The target is L-rhamnose mutarotase from a Phycisphaerae bacterium.

Target sequence: MTSNAAKPVYGTTNPTPGQVEASGVKRMGSVFALDPEHEQLYRDLHANAWPGIVEQLHKSNIRNFSIFITELAGRKYVVSYYEYIGSDFEADQQAMAEDPETHRWWQALGPCEMPGIDCGEMDPVFLME

Starting nanobody, numbered sequentially along the chain: EVQLQASGGGLVQAGGSLRLSCAASGRLSDDSIVAWFRQAPGKEREFVTAIHWSKDGTSYTDSVKGRFTISRDNAKNTVYLEMNSLKPEDTAVYYCATVEYVGLSYWKFAALYDYWGQGTQVTVSS

Folding the sequences together gives this model.
């Protein structure tokens, strides 16, 4: 949290962290800036993701992974949403990082990112199932 | 083909500062990422910070944001870590490592890094 950040507000449609943990499903949102010279590469790769990548995502307990591209103030962004249904997120991330096909996939995508623009997890504020 | 040498560690009191250096012998490509990891006794190696070798871009783990600054000097083939406001929990062996062609979200994964330097000890006394 930055200084001056708003405080979280929990209620009937925004569960507490404890309620989220008890549910067994964590919902993750993230954003990064997309390099416009590689937008077409990004789209081409994700239209036909390698089968081993989809398999590894499943093995690492990731579900309902959706990715969107949008433009704000003249800059392209990738917005991602996914659900994590495992019990040890760090171990599941480590398994992805150790998978050789996932490594090649991430290397193929590296040029698509515009580093130097803050990339972060989004705060949940509303849940309706 | 890249060899990395981390240096600059030492003993410092809490609140103090240190500057670490990671000198590369061999060519770092324009797509290289150089990262600092640290390992305290009995713990797993953890990500501290990383910098893109040619583009603007840095990443920091939350516990060091605002206290640590990574920078590079391409002419000297060297990456620096300025550590300020040091705390006893920063005590660890610090390693630098490099990898090519990975996006910012993946810089934190130690398993991706191809070349690792020898560590330099940082000890922060209370």
């Amino acid at each position: 949290m930055t200084s001056n950040a708003a405080k979280p507000v929990y209620g009937t449609t925004n569960p507490t962290p404890g309620q989220v943990e008890a549910s067994g499903v964590k919902r993750m949102g993230s954003v990064f800036a997309l390099d416009p010279e590689h937008e077409q590469l990004y789209r081409d790769l994700h239209a036909n993701a390698w089968p081993g990548i989809v398999e590894q995502l499943h093995k690492s307990n990731i579900r309902n992974f959706s990715i969107f591209i949008t433009e704000l103030a003249g800059r392209k962004y990738v917005v991602s949403y996914y659900e994590y249904i495992g019990s040890d997120f760090e171990a599941d991330q480590q398994a992805m990082a150790e998978d050789p096909e996932t490594h090649r996939w991430w290397q193929a995508l590296g040029p698509c990112e515009m580093p130097g623009i803050d990339c972060g997890e989004m705060d949940p504020v509303f849940l309706m199932e | 083909e890249v060899q990395l040498q981390a240096s600059g560690g030492g003993l410092v009191q809490a609140g103090g500062s240190l500057r670490l250096s990671c000198a590369a012998s061999g060519r770092l490509s324009d797509d290289s990422i150089v990262a600092w990891f640290r390992q305290a006794p009995g713990k797993e190696r953890e990500f501290v910070t990383a910098i893109h070798w040619s583009k603007d871009g840095t990443s920091y783990t939350d516990s060091v944001k605002g206290r640590f600054t990574i920078s590079r000097d391409n002419a000297k083939n060297t990456v620096y870590l300025e550590m300020n406001s040091l705390k006893p929990e920063d005590t660890a062996v610090y390693y630098c490592a490099t990898v090519e062609y990975v996006g910012l979200s993946y810089w934190k994964f130690a398993a991706l890094y191809d070349y690792w330097g020898q560590g330099t000890q940082v000890t922060v006394s209370s």

All structures and effects on binding described here are computed predictions, not laboratory measurements.

## Mutant 1: D56M and F109R

With D56M in CDR2 and F109R in CDR3, predicted affinity falls below that of the starting design, which remains the incumbent. Binder Asp56 forms a backbone-to-backbone hydrogen bond with target Gly116, and binder Phe109 rests against target Gln93, Ala97 and Trp106. The mutant cannot be placed reliably on the target. Charged arginine may suit this largely nonpolar helical patch poorly, but neither change is tested alone.

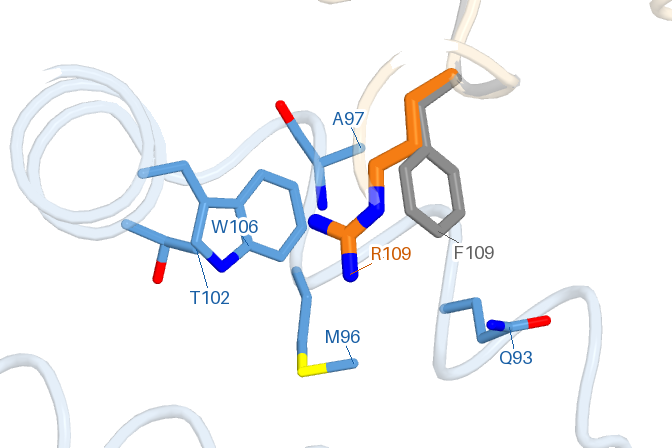
F109R is overlaid on the earlier design's pose, with the old side chain gray, the new one orange, and target residues including Gln93, Ala97 and Trp106 blue. These views use one predicted model apiece and draw its polar contacts as dashes; only those that persist from model to model count as bonds in the text.

## Mutant 2: D56F and S105L

Predicted affinity falls when D56F is paired with S105L, and both are dropped. In the incumbent, Asp56 bonds to the target backbone, while Ser105 in CDR3 only grazes target Glu113. Both changes replace small polar residues with larger hydrophobic ones, but the mutant's binding mode is too uncertain to show which matters.

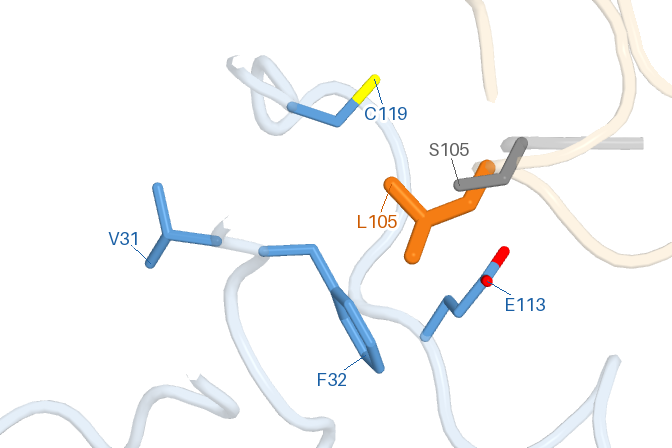
S105L is shown with target Val31, Phe32, Glu113 and Cys119.

## Mutant 3: Y106F

Y106F alone lowers predicted affinity and is not kept. Binder Tyr106 in CDR3 lies against target Trp106, and phenylalanine retains its ring while losing the hydroxyl. This suggests that a polar group is useful here, although no dependable model of the mutant complex is available to confirm it.

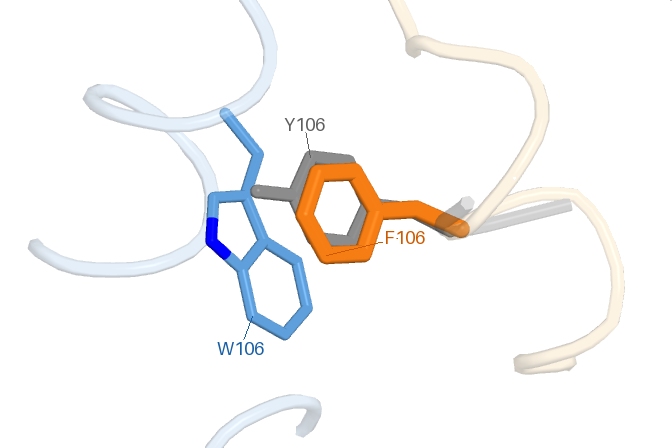
The binder's Y106F change appears beside target Trp106.

## Mutant 4: F109P

The incumbent also holds against F109P, for which predicted affinity falls. Proline removes the aromatic ring that covers target Gln93, Ala97 and Trp106, and it constrains the CDR3 backbone. Either effect could account for the fall, and the new contacts are unresolved.

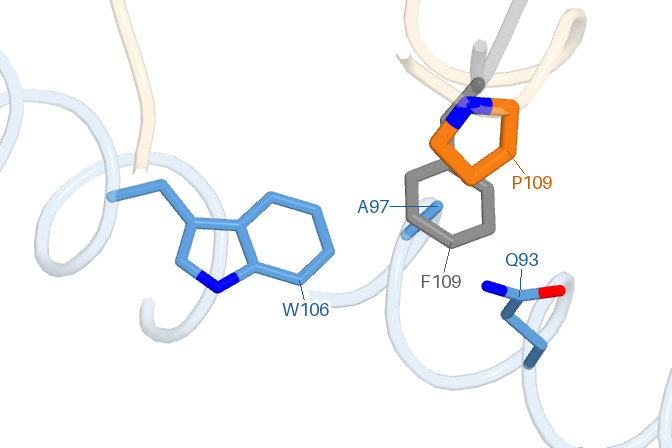
F109P is drawn with target Gln93, Ala97 and Trp106.

## Mutant 5: D56W and L112M

Combining D56W with L112M brings a fall in predicted affinity, so neither is retained. Binder Leu112 in CDR3 sits against target His103 and Trp106. Methionine is longer and more flexible, while tryptophan adds bulk beside the backbone bond to target Gly116. Without a trustworthy placement of the mutant, the cause remains open.

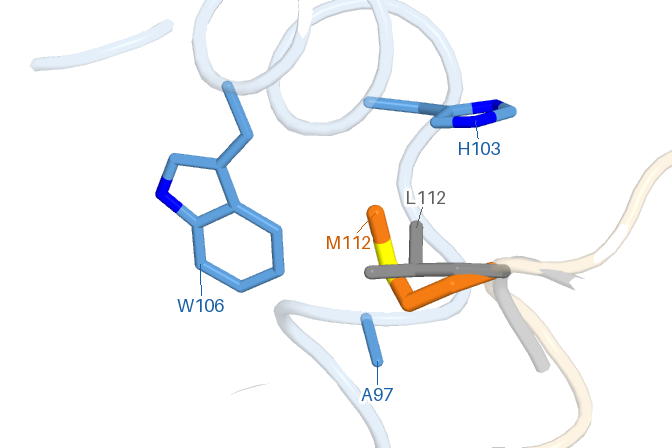
L112M is shown with target Ala97, His103 and Trp106.

## Mutant 6: Y106F and F109W

For Y106F with F109W, predicted affinity falls and the starting design stays in place. Both original binder residues contact target Trp106, but where their replacements sit is uncertain. Since Y106F is unfavorable alone, the result shows only that a larger ring at binder position 109 does not rescue it.

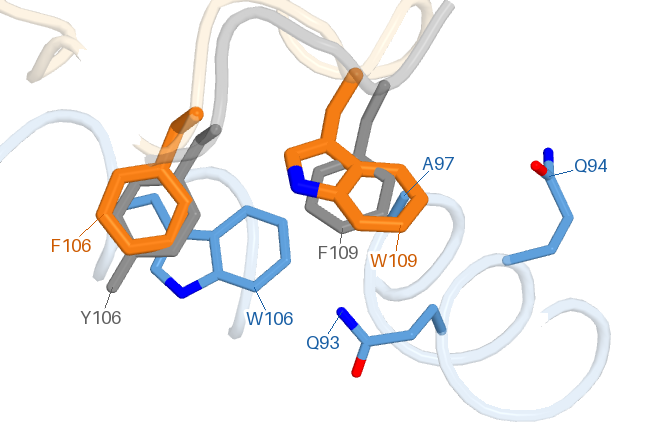
F109W and Y106F appear with target Gln93, Gln94, Ala97 and Trp106.

## Mutant 7: Y106N and L112V

With Y106N and L112V, predicted affinity rises, and this mutant becomes the incumbent. Binder Asn106 lies against target Trp106 as the tyrosine does, and binder Val112 preserves the leucine's contacts with target His103 and Trp106. Smaller side chains thus reach the same partners, perhaps letting CDR3 settle more easily against the helix. The gain cannot be assigned to either change separately.

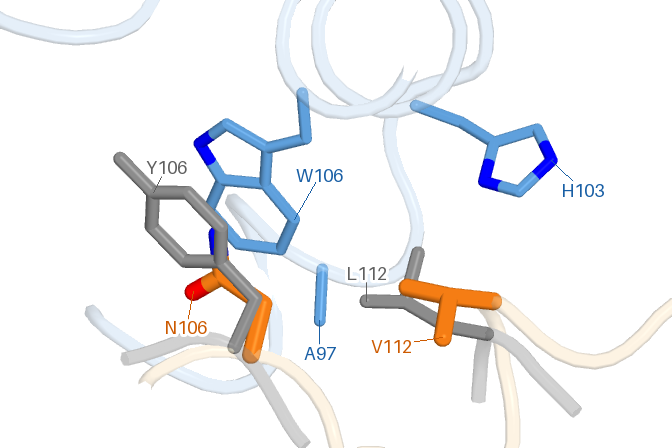
L112V and Y106N are drawn with target Ala97, His103 and Trp106.

## Mutant 8: Y101E and S105K

Predicted affinity falls sharply with Y101E and S105K, which are discarded. Binder Tyr101 in CDR3 leans on target Gln107 and shares a backbone hydrogen bond with target Gly110, whereas binder Ser105 hardly reaches target Glu113. New charges may be costly to shield from water here, but the mutant has no reliable bound arrangement to examine.

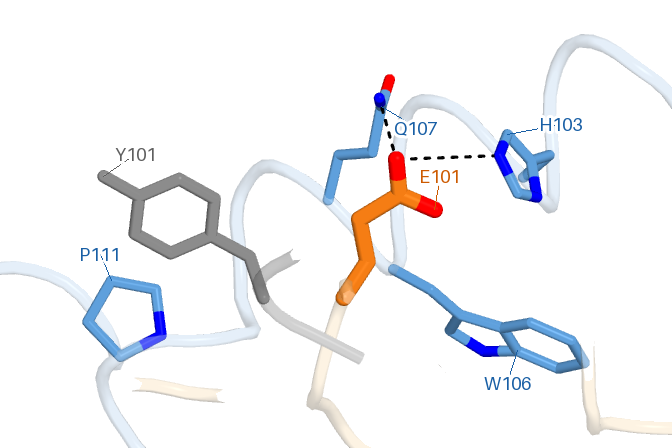
Y101E is shown with target His103, Trp106, Gln107 and Pro111.

## Mutant 9: G103V and N106Q

G103V and N106Q together lower predicted affinity, leaving the incumbent unchanged. Binder Gly103 in CDR3 only brushes target Trp106, Gly110 and Glu113, whereas valine presses against target Trp106, Leu109 and Glu113. Binder Gln106 still meets target Trp106.

Elsewhere, binder Lys55 gains a hydrogen bond to the target Glu113 backbone, and binder Val102 gains contact with target Trp106. However, binder Phe109 loses target Trp106, and binder Val112 loses target His103. Added bulk may therefore shift the loop away from more valuable packing.

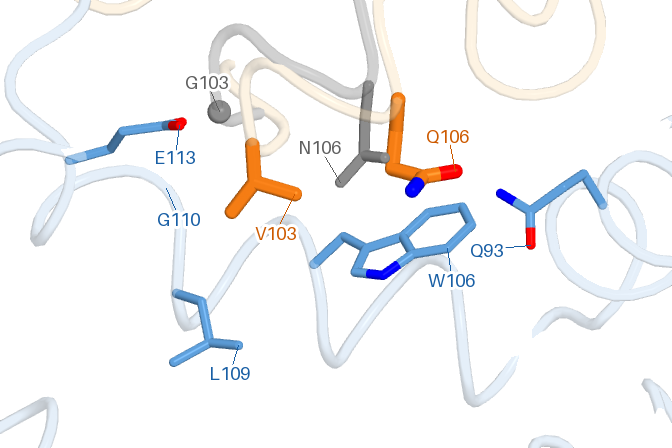
G103V and N106Q appear with target Gln93, Trp106, Leu109, Gly110 and Glu113.

## Mutant 10: G103E

G103E alone produces a large fall in predicted affinity and is rejected. It adds bulk and negative charge where the binder's glycine skims target Trp106, Gly110 and Glu113. Crowding and repulsion from Glu113 are both plausible, although the mutant's position on the target is undetermined.

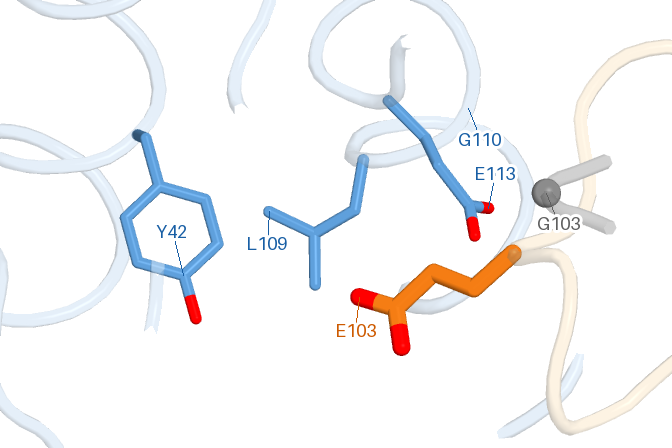
G103E is drawn with target Tyr42, Leu109, Gly110 and Glu113.

## Mutant 11: G57K and A111S

When G57K accompanies A111S, predicted affinity falls steeply, and the incumbent stands. Binder Gly57 in CDR2 lightly touches target Pro115 and Gly116, while binder Ala111 in CDR3 rests on target Ala97 and Glu98. Lysine could disturb the CDR2 backbone and serine adds polarity to a methyl contact, but no credible complex emerges to distinguish these effects.

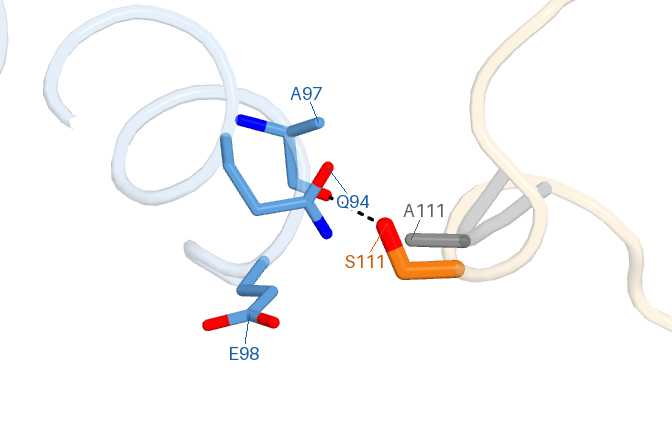
A111S is shown with target Gln94, Ala97 and Glu98.

## Mutant 12: G57S

Predicted affinity falls with G57S, so glycine is retained. Serine makes the same marginal contact with target Pro115 and Gly116, yet binder His52 and Trp107 both lose their packing against Pro115. The cost appears indirect: glycine may permit a loop shape that holds these rings against the target proline.

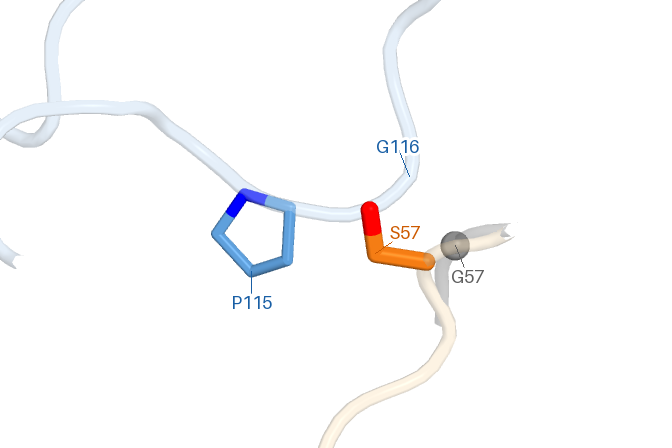
G57S appears beside target Pro115 and Gly116.

## Mutant 13: Y101N

Y101N raises predicted affinity substantially and joins Y106N and L112V in the new incumbent. The tyrosine's contact with target Gln107 and its backbone bond to target Gly110 give way to an asparagine that sits against Gly110 and bonds to that residue's backbone through its side chain.

Binder Lys55 also gains hydrogen bonds to the backbones of target Pro111 and Glu113, and binder Val102 gains contact with target Trp106. A short, neutral amide seems to suit the exposed backbone near this helix end and may let neighboring residues approach more closely.

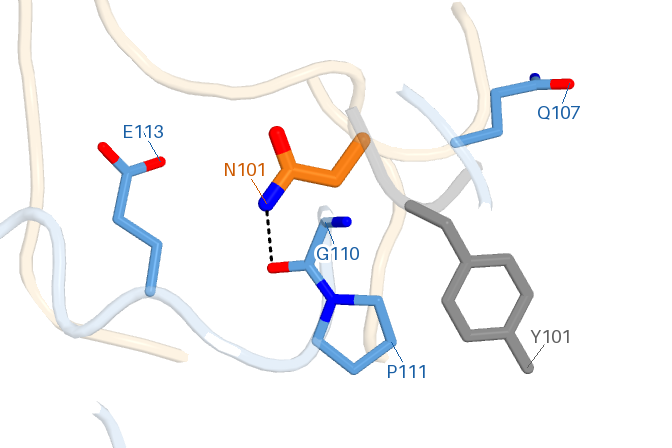
Y101N is drawn with target Gln107, Gly110, Pro111 and Glu113.

## Mutant 14: L104R

L104R leaves predicted affinity essentially level and is not adopted. The binder backbone at this CDR3 position still bonds to target Glu113, and arginine additionally lies against target Pro115 and hydrogen bonds to its backbone. Losses elsewhere may offset these gains: binder Lys55 no longer bonds to target Pro111, and binder Val102 loses its packing with target Trp106 and Gln107.

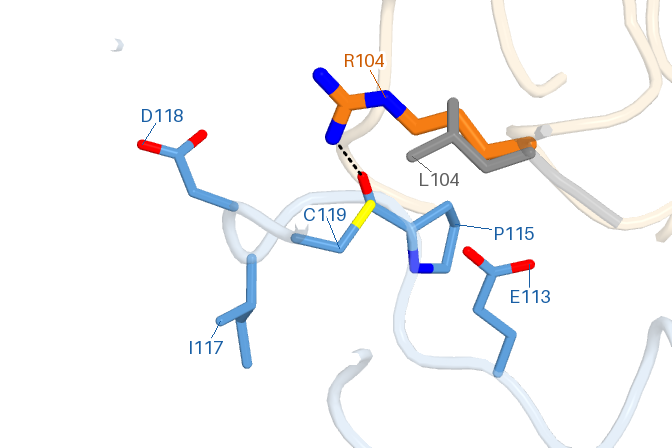
L104R is shown with target Glu113, Pro115, Ile117, Asp118 and Cys119.

## Mutant 15: G103L and F109N

A large fall in predicted affinity follows G103L with F109N, and neither is carried forward. Leucine adds bulk where binder Gly103 just reaches target Trp106 and Glu113, while asparagine removes the ring spanning target Gln93, Ala97 and Trp106. Earlier mutants suggest that both could contribute, but the new interface cannot be modelled with confidence.

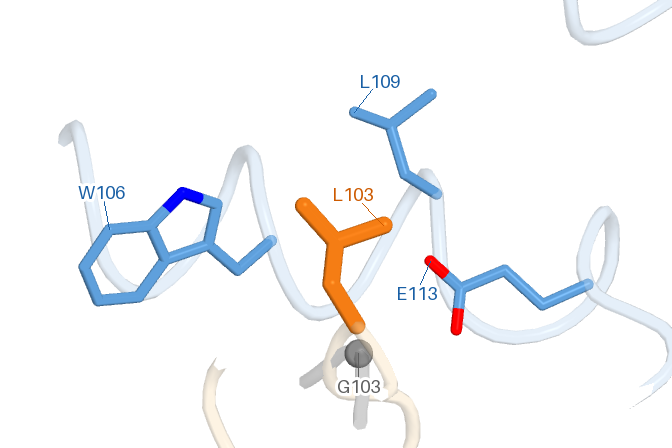
G103L appears with target Trp106, Leu109 and Glu113.

## Mutant 16: V99G and L104S

Predicted affinity rises with V99G and L104S, and both enter the incumbent. Binder Ser104 keeps the backbone hydrogen bond to target Glu113 and adds a side-chain bond to it, a natural pairing of hydroxyl and carboxylate. Binder Val99 in CDR3 only grazes target His103 and Gln107, and the glycine replacing it makes no consistent contact. Binder Glu100 loses its backbone bond to target Gln107. The serine bond is a plausible source of the gain, but altered loop flexibility from glycine could also contribute.

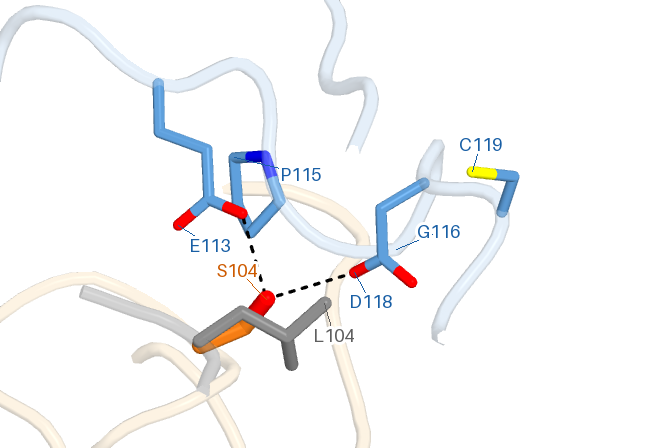
L104S is drawn with target Glu113, Pro115, Gly116, Asp118 and Cys119.

## Mutant 17: F109S and V112T

With F109S and V112T, predicted affinity falls markedly, and the pair is set aside. Binder Phe109 covers target Gln93, Ala97 and Trp106, while binder Val112 contacts target His103 and Trp106 and bonds to His103 through its own backbone. The hydroxyl-bearing replacements probably weaken hydrophobic packing around the tryptophan, although their contacts are uncertain.

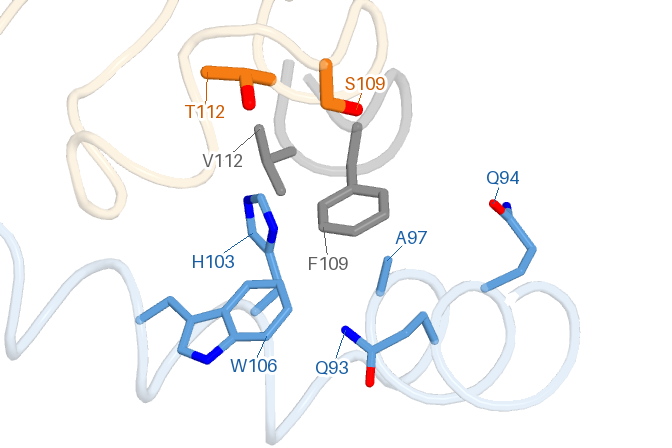
F109S and V112T are shown with target Gln93, Gln94, Ala97, His103 and Trp106.

## Mutant 18: V102I and G103P

V102I with G103P lowers predicted affinity sharply, so the incumbent is kept. Binder Val102 sits against target Trp106 and Gln107, whereas isoleucine merely brushes target Gly110. Binder Pro103 replaces glycine's faint contacts with packing against target Trp106, Leu109 and Gly110.

Binder Asn101 gains contact with target Gln107 and Pro111 but loses its hydrogen bond to the Gly110 backbone, and binder Glu100 loses its packing with target Gln107. The pair appears to reshape the loop, exchanging well-placed interactions for less useful ones.

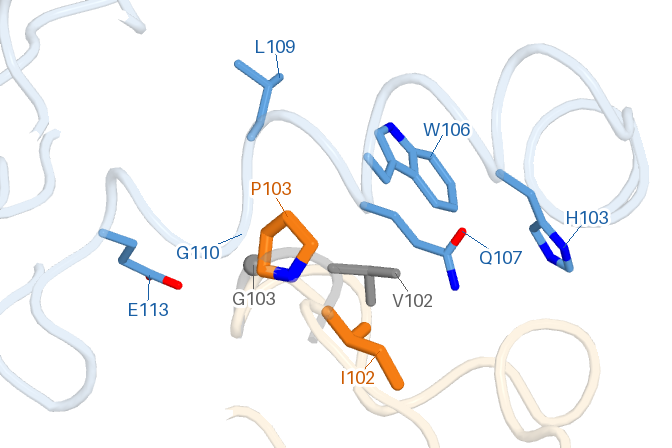
G103P and V102I appear with target His103, Trp106, Gln107, Leu109, Gly110 and Glu113.

## The resulting design

Mutant 16 is the best design overall. It carries V99G, Y101N, L104S, Y106N and L112V, its interface is modelled with confidence, and its predicted affinity is far above that of the starting design.

Final sequence: EVQLQASGGGLVQAGGSLRLSCAASGRLSDDSIVAWFRQAPGKEREFVTAIHWSKDGTSYTDSVKGRFTISRDNAKNTVYLEMNSLKPEDTAVYYCATGENVGSSNWKFAAVYDYWGQGTQVTVSS

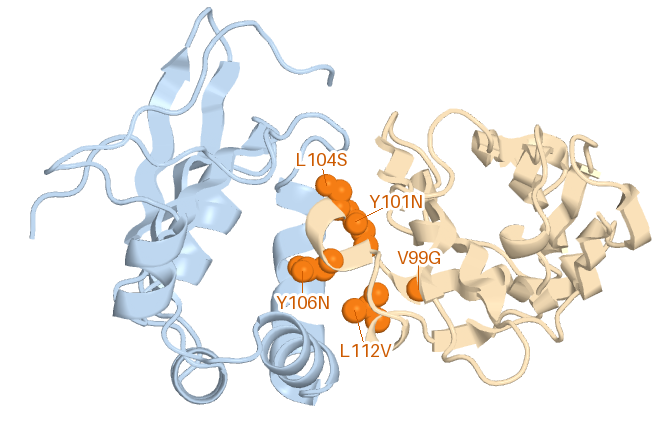
The whole final complex shows the target in pale blue and the binder in pale orange, with side chains that differ from the start as orange spheres.

Against the target's helical patch around Ala97, His103 and Trp106, the predictions favor phenylalanine at binder position 109, supported by compact side chains: binder Val102, Asn106, Ala111 and Val112. Near the helix end, they favor short, neutral hydrogen-bonding residues, with binder Asn101 engaging the target Gly110 backbone and binder Ser104 engaging target Glu113. Of the retained changes, only Y101N has an individually isolated benefit.

At the target loop, the favored arrangement holds Pro115 against the rings of binder His52 and Trp107 and the long side chain of binder Lys55. That lysine also forms a salt bridge with target Asp35 and bonds to the target Glu113 backbone.

The predictions favor keeping glycine at binder positions 57 and 103, despite the little contact each makes. They disfavor phenylalanine at binder position 106, and every mutant replacing binder Phe109 or Asp56 fares worse, although Asp56 is never changed alone. Added bulk or charge brings no predicted gain in these mutants, even where it creates new contacts, so the predictions favor small side chains that add hydrogen bonds while preserving the existing packing.